The binder covers a patch of a Bacteroidota DUF2490 domain-containing protein made mostly of strands, with a loop and short helical stretches alongside. This surface mixes aromatic and aliphatic side chains with polar and charged ones.

Target sequence: MKRFIRRFYLVYLVVGTYGIGTAQVNDAELWTGAGISKKITKKLSLHFEEQVRMNDNITSVKNFFSELGTAYRLNKYFKVSGYYRFKNIQRLDGTYRVENRFHGDIRVRYKAKPIIVLYRARIQVEYGQRNKGPRVDYYDRNKLTVKLDLDKMFRPFFSSEVYLDIKGKQFDKVRYTLGCDLELSKRHEAAFFYRIQRQFNVKNPTYSYIVGLGYAYKLKGRLIKKKPSESEQ

Starting binder, an 81-residue minibinder: NKKKKKKKEKKFPYLAFKLIAMYFRVVEKLVDVLSLEERGDGDGDDEKAAARASLRDDIREFSRIFLELYRVSNELDDDDD

Predicted complex (target, then binder):
Amino acid sequence: MKRFIRRFYLVYLVVGTYGIGTAQVNDAELWTGAGISKKITKKLSLHFEEQVRMNDNITSVKNFFSELGTAYRLNKYFKVSGYYRFKNIQRLDGTYRVENRFHGDIRVRYKAKPIIVLYRARIQVEYGQRNKGPRVDYYDRNKLTVKLDLDKMFRPFFSSEVYLDIKGKQFDKVRYTLGCDLELSKRHEAAFFYRIQRQFNVKNPTYSYIVGLGYAYKLKGRLIKKKPSESEQ
Amino acid sequence: NKKKKKKKEKKFPYLAFKLIAMYFRVVEKLVDVLSLEERGDGDGDDEKAAARASLRDDIREFSRIFLELYRVSNELDDDDD
Repeated sequence: MKRFIRRFYLVYLVVGTYGIGTAQVNDAELWTGAGISKKITKKLSLHFEEQVRMNDNITSVKNFFSELGTAYRLNKYFKVSGYYRFKNIQRLDGTYRVENRFHGDIRVRYKAKPIIVLYRARIQVEYGQRNKGPRVDYYDRNKLTVKLDLDKMFRPFFSSEVYLDIKGKQFDKVRYTLGCDLELSKRHEAAFFYRIQRQFNVKNPTYSYIVGLGYAYKLKGRLIKKKPSESEQ
Repeated sequence: NKKKKKKKEKKFPYLAFKLIAMYFRVVEKLVDVLSLEERGDGDGDDEKAAARASLRDDIREFSRIFLELYRVSNELDDDDD
């Protein structure tokens, strides 16, 4: 059992699984989001995003959220970040419940042109109300991404992500994403992707098929300038 | 000079792989410790202590590998500048 967790991570992160699902529930989803960011210093930035996710074959709002966070670039290989998410989740009766999320990330980036490899480890806590009262959920999430950098506006990517439910001591779901990042300008970035999400350890697992669209705007300038790196001395 | 940079560049992915593998090992031992604590059995006190010590040792090894990788990454970053 102990070696199973490491082997499971390796299988799902590296090899991946694909499946023509025989699941009883398949769902088509649309995820859309827009965000802004601003550099506070050379290495420190603030980030804000709004996102809406639709399900039931893109007919109903599944949830929507606001997310605020900070990121610190240790060097061109390492970045750490922390985020808070205020999430509104639609219940079956059409009312909404609130879920508060905090998560912290470590990201490792390695470039061997034309390939960029990205790894992200995330620890996540979610506070929310469920049918049986208040609940706290903890996840360990690991994502591996491969991008192509061909010195063009578009950068295709593929990613694989696995969720470990820490309190439940079992893997909860896996995500596979194929998409493209678009650098429209220095300040305007977009992305589109197709994602398959597969649940585990449920009687009737839901397989979600997701189309995603994203936009980000980088605000001008830095708030705190200590000194120029050159020339003004 | 190119040979020194190439050796450092090859070292980075190797250390990154070791770091990630060690991270998974730490997570495995964390789950083990949580499972033993959930039992609450007094007869298992030595086993709980051994599990916590093993987790602590793995966290220490993880930290050592991280510092080495971070040092290499800073050297690579400086060489590019």

All structures and binding outcomes here are computed, and none has been measured. Each design makes a few swaps in the binder and is compared with the best design so far, initially the starting sequence.

## Design 1: I20V, Y23A, L34V

In the binder's first helix, Ile20 rests on target Tyr119, Tyr23 lies against target Ala121 and hydrogen-bonds to Asp140, and Leu34 grazes target Ile166. These swaps are predicted to be very unfavorable for binding and are dropped. No reliable complex emerges, so there are no new contacts to read. All three side chains shrink, and losing the tyrosine's hydrogen bond is one plausible cost.

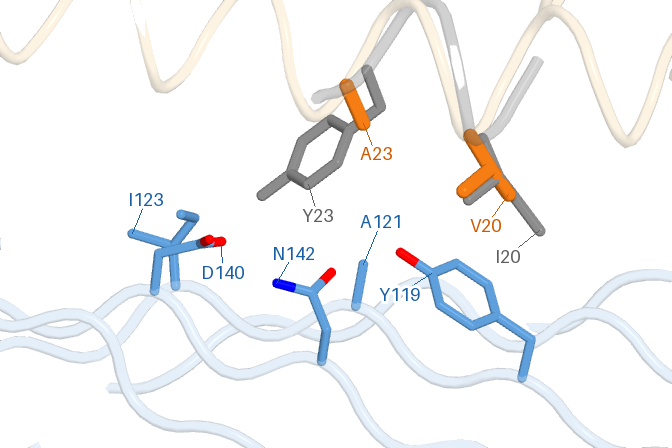
Y23A and I20V near target Tyr119, Ala121 and Asp140, with old side chains gray, new ones orange and target residues blue. Dashes in these pictures mark polar contacts in a single prediction; some don't hold up in repeat predictions, and the text doesn't count them.

## Design 2: Y23R, V31A, D77E

Tyr23 again starts against target Ala121 and Asp140. Val31 touches target Ile5 and Lys169, and Asp77, in the second helix, meets target Asn75 and Lys76. I'd flag this set as probably tighter in the prediction, and it is carried forward.

Arg23 keeps the Ala121 contact, forms a salt bridge with Asp140, and hydrogen-bonds to target Asn142 and the Arg122 backbone. Its long, positive side chain seems well matched to that polar cluster. Ala31 sits against target Ile166 and Lys169, while Glu77 reaches the Lys76 backbone, so the credit may be shared.

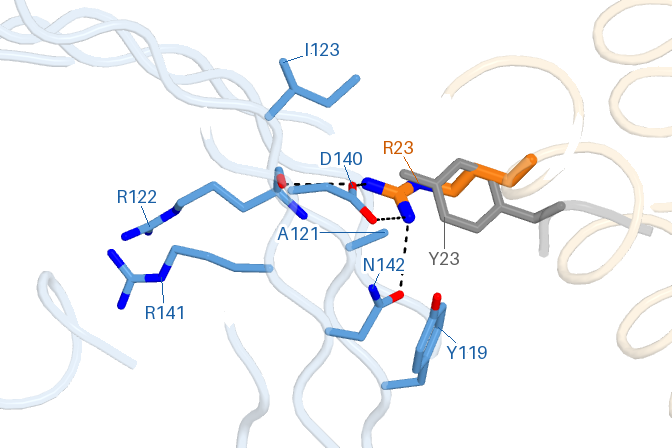
Y23R beside target Ala121, Arg122, Asp140 and Asn142.

## Design 3: L30M, F62L, F66I

Leu30, Phe62 and Phe66 lean on target Ile166, Ile106 and Phe78, respectively. Following these swaps, the target is expected to be bound less well, so they are discarded. Met30 and Ile66 keep their partners, but Leu62 has no lasting contact. Replacing two aromatic rings with smaller groups probably leaves this hydrophobic area less well covered.

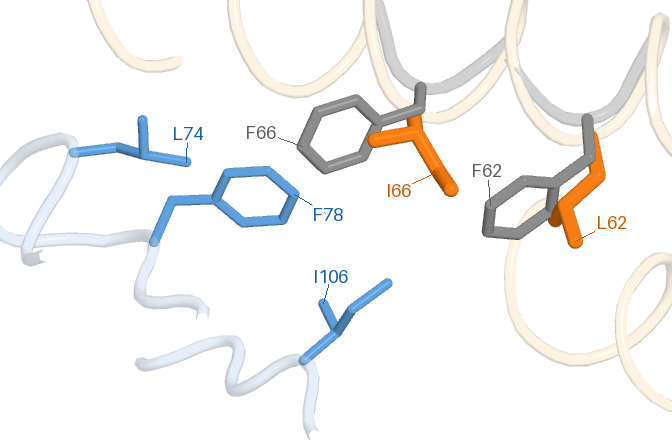
F66I and F62L near target Leu74, Phe78 and Ile106.

## Design 4: F17P, L76F, D80S

Phe17 brushes target Tyr9, Leu76 lies against target Tyr77, and Asp80 pairs with target Lys76. After these swaps, predicted affinity is lower, and none is kept. Phe76 still meets Tyr77, but Ser80 trades the salt bridge for a hydrogen bond. Pro17 makes no stable contact, and binder Phe12 loses target Tyr77, Val108 and Tyr110. Proline may distort the helix that positions this ring.

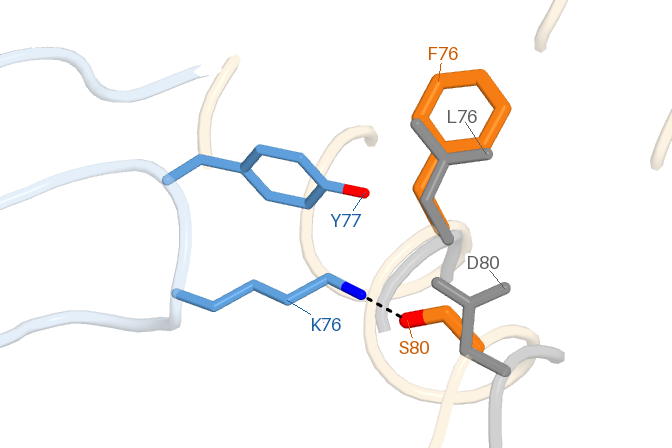
D80S and L76F beside target Lys76 and Tyr77.

## Design 5: S35R, I59L

Ser35 only skims target Lys167 and Lys169, and Ile59 has no consistent partner on the target. In a word, the prediction is better, and both swaps stay. Arg35 hydrogen-bonds to the Lys167 backbone and lies along Lys169, apparently gaining enough to offset the nearby positive charge. Leu59 remains off the interface, making arginine the likelier contributor, though it isn't tested alone.

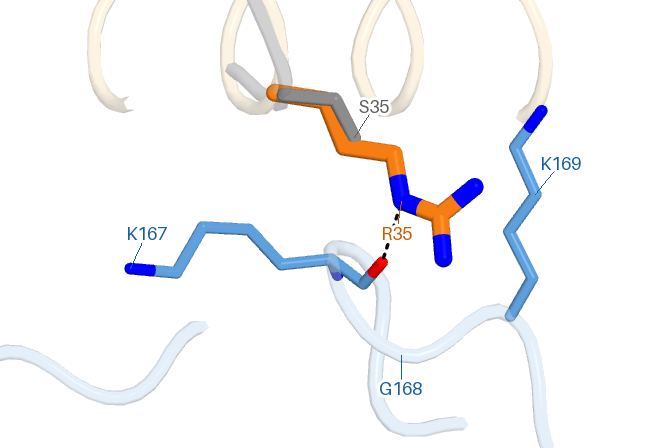
S35R beside target Lys167, Gly168 and Lys169.

## Design 6: I20L, F66V, L69F

Ile20 touches target Tyr119, while Phe66 and Leu69 share target Phe78. The combination is modelled as strongly unfavorable and is set aside. All three replacements keep those partners, and Phe69 also reaches target Val108. However, binder Phe12 loses Val108 and Tyr110, and binder Ser73 loses Phe78. Moving bulk from position 66 to 69 may disturb how the neighbors fit.

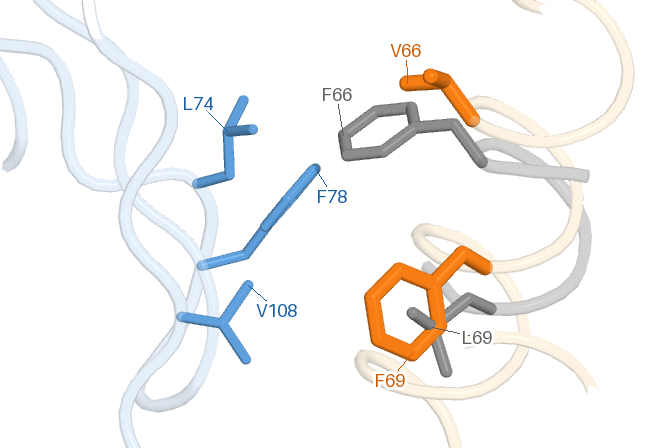
L69F and F66V near target Leu74, Phe78 and Val108.

## Design 7: R23I, E38D, L69V

Arg23 holds its polar network around target Asp140, Glu38 pairs with target Lys167, and Leu69 meets target Phe78. This one comes out as probably much looser in the model, so it goes no further. Ile23 retains only target Ala121, and its hydrocarbon side chain can replace neither the salt bridge nor the hydrogen bonds, which is likely the main cost. Asp38 and Val69 keep their partners, though binder Phe66 slips off Phe78.

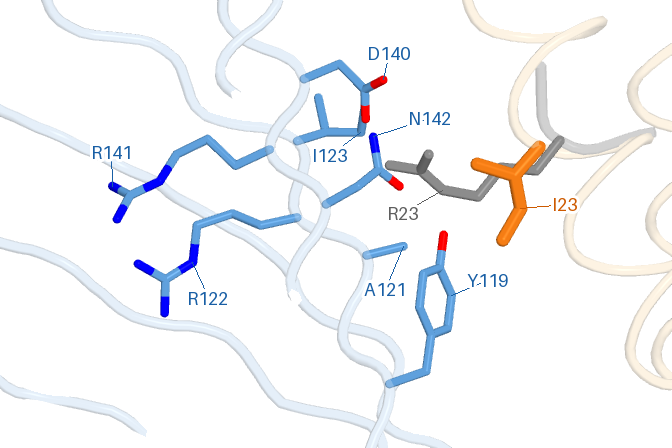
R23I beside target Ala121, Arg122, Asp140 and Asn142.

## Design 8: L69N, S73A

Leu69 rests on target Phe78. Ser73 hydrogen-bonds to target Asn75 and nestles against Tyr77 and Phe78. With these swaps, the target is predicted to be bound far less well, and the pair is rejected. Asn69 finds no steady partner, Ala73 just grazes Asn75, and binder Phe66 loses Phe78. Removing the serine hydroxyl may loosen the second helix, but the two effects can't be separated here.

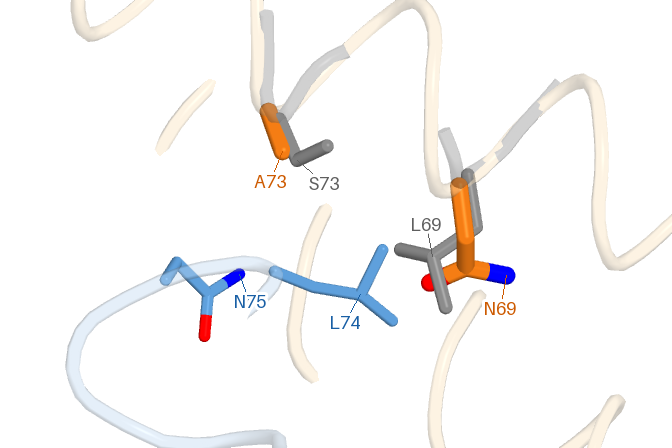
S73A and L69N near target Leu74 and Asn75, with the old binder laid onto the new pose.

## Design 9: A21N, L34I, L69Y

Ala21 has no regular target contact, Leu34 touches target Tyr138 and Lys167, and Leu69 touches target Phe78. Computed affinity is about the same afterward, so the best design so far stands. Asn21 stays clear of the target, and Ile34 and Tyr69 keep the old partners, although binder Phe12 loses target Val108. Position 69 seems able to accommodate a ring, at least with Phe66 in place.

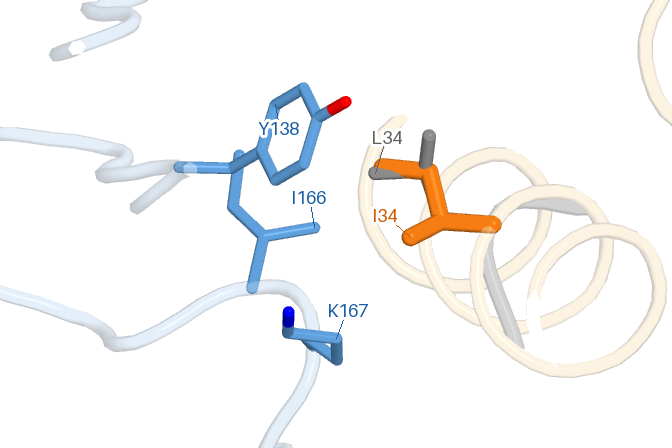
L34I beside target Tyr138, Ile166 and Lys167.

## Design 10: P13I, E38D

Pro13 makes no lasting contact in the best design so far, and Glu38 forms a salt bridge with target Lys167. My one-word summary of the prediction is better, and both swaps are adopted. Ile13 gains no partner and Asp38 keeps the same bridge, so the contacts don't explain the gain. Removing proline may steady the first helix. E38D also appears in design 7, which suggests the other swaps drove that loss.

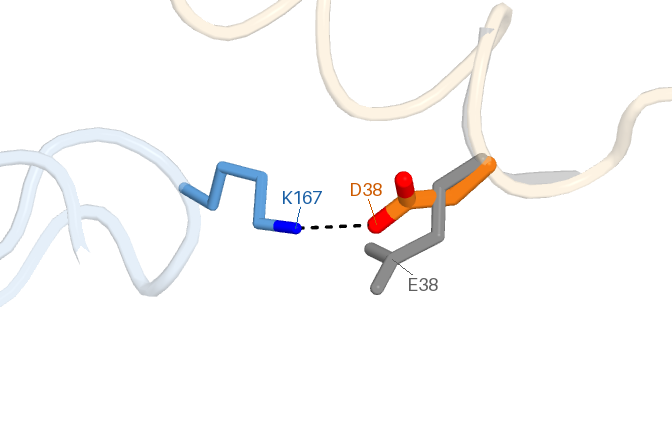
E38D beside target Lys167.

## Design 11: F12P, V27P, A31V

Phe12 sits among target Tyr77, Phe78, Val108 and Tyr110. Val27 touches target Asp140 and Ile166, and Ala31 meets target Ile166 and Lys169. These swaps are computed to be highly unfavorable and are abandoned. The model finds no dependable placement for the binder. Valine at 31 is compatible with the starting complex, so I suspect the prolines, which remove backbone hydrogen bonds from the helix and cost it a well-surrounded ring.

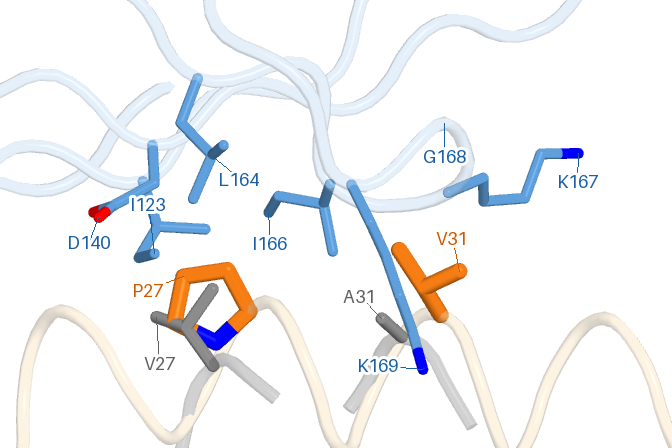
V27P and A31V near target Asp140, Ile166 and Lys169, with the variant laid onto the earlier design's pose.

## Design 12: K5R, E28D, L69N

Lys5 has no settled contact, Glu28 brushes target Phe4 and Lys169, and Leu69 lies on target Phe78. The model marks this set as probably tighter, and it becomes the best design so far.

Asp28 forms a salt bridge with Lys169, a plausible source of the gain. Arg5 grazes target Tyr77, and binder Ile13 now reaches target Tyr110. Asn69 stays against Phe78, this time with binder Ser73 intact, which points toward S73A, alone or in combination, as the trouble in design 8.

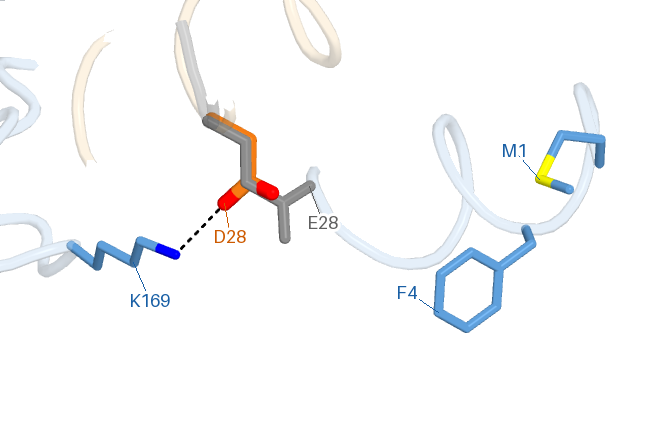
E28D near target Met1, Phe4 and Lys169.

## Design 13: A21N, L34M

Ala21 now touches target Ile5, while Leu34 lies against target Tyr138 and Lys167. Following the swaps, the target is expected to be bound about equally well, and neither is retained. Asn21 gives up Ile5, and Met34 keeps both partners. Together with design 9, this suggests that position 34 accepts several sizable hydrophobic side chains and that little depends on Ala21.

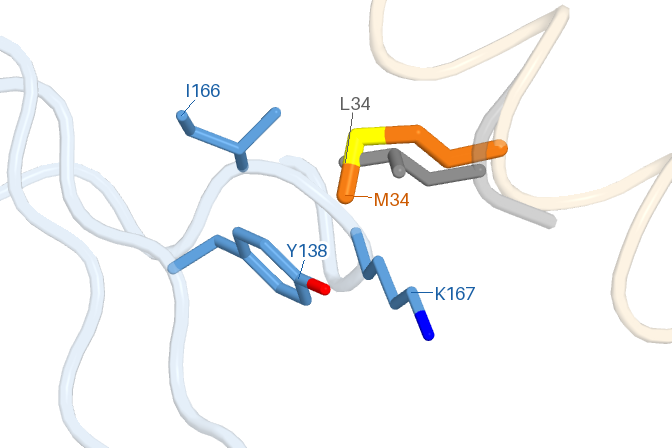
L34M beside target Tyr138, Ile166 and Lys167.

## Design 14: I20M, R23T

Ile20 rests on target Tyr119, and Arg23 engages target Ala121, Arg122, Asp140 and Asn142. After this pair, modelled affinity is lower, so it is left behind. Met20 still reaches Tyr119, but Thr23 only skims Ala121 and Asp140. Threonine is polar, yet probably too short to rebuild the network, and it has no charge to offer the aspartate.

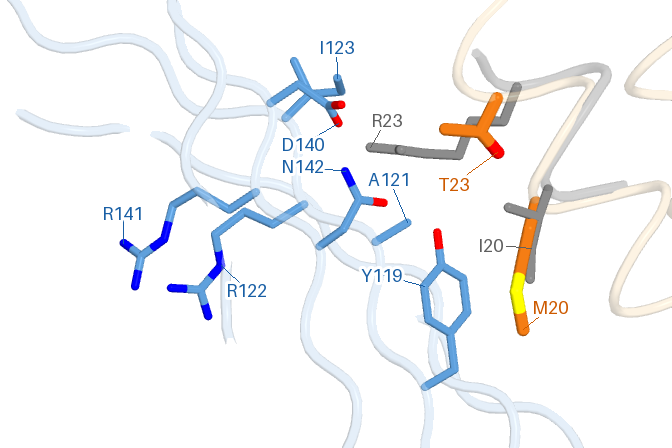
R23T and I20M near target Tyr119, Ala121, Asp140 and Asn142.

## Design 15: F12Y, A31E, L34N

Phe12 occupies the site around target Tyr77, Phe78, Val108 and Tyr110. Ala31 meets target Ile166 and Lys169, and Leu34 meets target Tyr138 and Lys167. The short version of this prediction is much worse, and the swaps are dropped. No trustworthy complex forms in the model. Each swap puts a polar group against a partly hydrophobic surface, where shedding water could be costly, but none can be singled out.

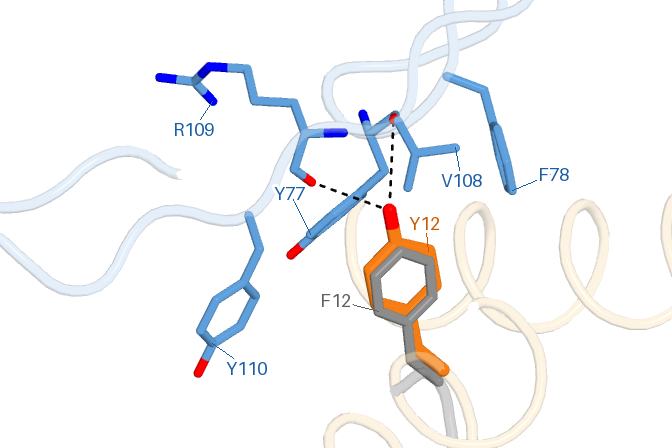
F12Y among target Tyr77, Phe78, Val108 and Tyr110.

## Design 16: R35D, E77L

Arg35 hydrogen-bonds to the target's Lys167 backbone and lies along Lys169. Glu77 touches target Asn75 and Lys76 and bonds to the latter's backbone. These swaps are predicted to be unfavorable and are not kept. Asp35 loses steady contact despite the nearby lysines, suggesting that reach and hydrogen bonding matter more there than opposite charge. Leu77 keeps its neighbors and adds target Tyr77, but cannot make the hydrogen bond.

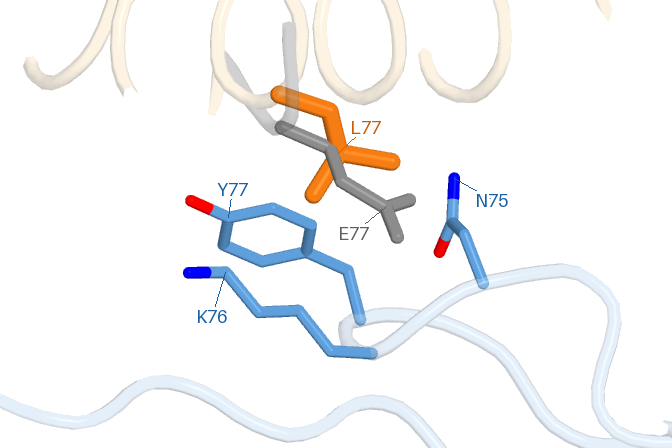
E77L beside target Asn75, Lys76 and Tyr77.

## What this target wants

The best design overall is design 12, which has a confidently modelled interface and is predicted to bind far better than the start. It carries K5R, P13I, Y23R, E28D, V31A, S35R, E38D, I59L, L69N and D77E.

Final sequence: NKKKRKKKEKKFIYLAFKLIAMRFRVVDKLADVLRLEDRGDGDGDDEKAAARASLRDDLREFSRIFLENYRVSNELEDDDD

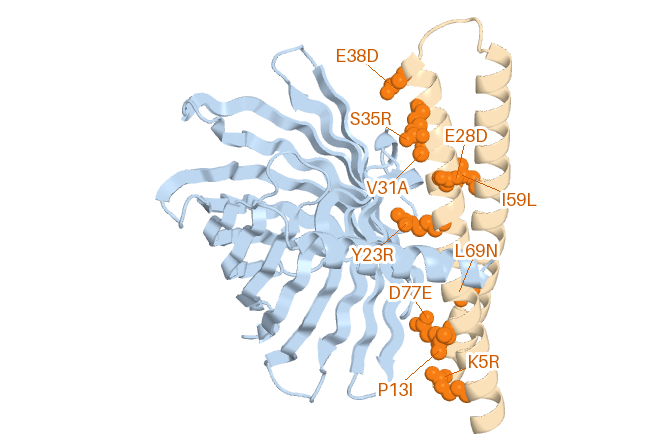
The final complex, with the target pale blue, the binder pale orange and side chains that differ from the start shown as orange spheres.

Since the swaps come in groups, preferences at single positions are inferences. The predictions favor arginine at binder position 23, long enough to join target Asp140, Asn142 and the Arg122 backbone. They also favor acidic residues at 28, 32, 38 and 80 facing target Lys169, Lys167 and Lys76. Binder Arg35 and Glu77 supply hydrogen bonds to the target backbone, and Ser73 supplies one to target Asn75.

For hydrophobic contact, the favored designs keep binder Phe12 in the site around target Tyr77 and Tyr110, Phe62 on target Ile106, Phe66 on target Phe78 and Ile20 on target Tyr119. Binder Val27, Leu30 and Ala31 cover target Ile166. Position 34 takes leucine, isoleucine or methionine, while 69 can take leucine, tyrosine or asparagine, depending on its neighbors.

The predictions argue against new prolines in the first helix, short or nonpolar residues at 23, smaller side chains at 62 and 66, losing the hydroxyl at 73, and making positions 12, 31 and 34 more polar together.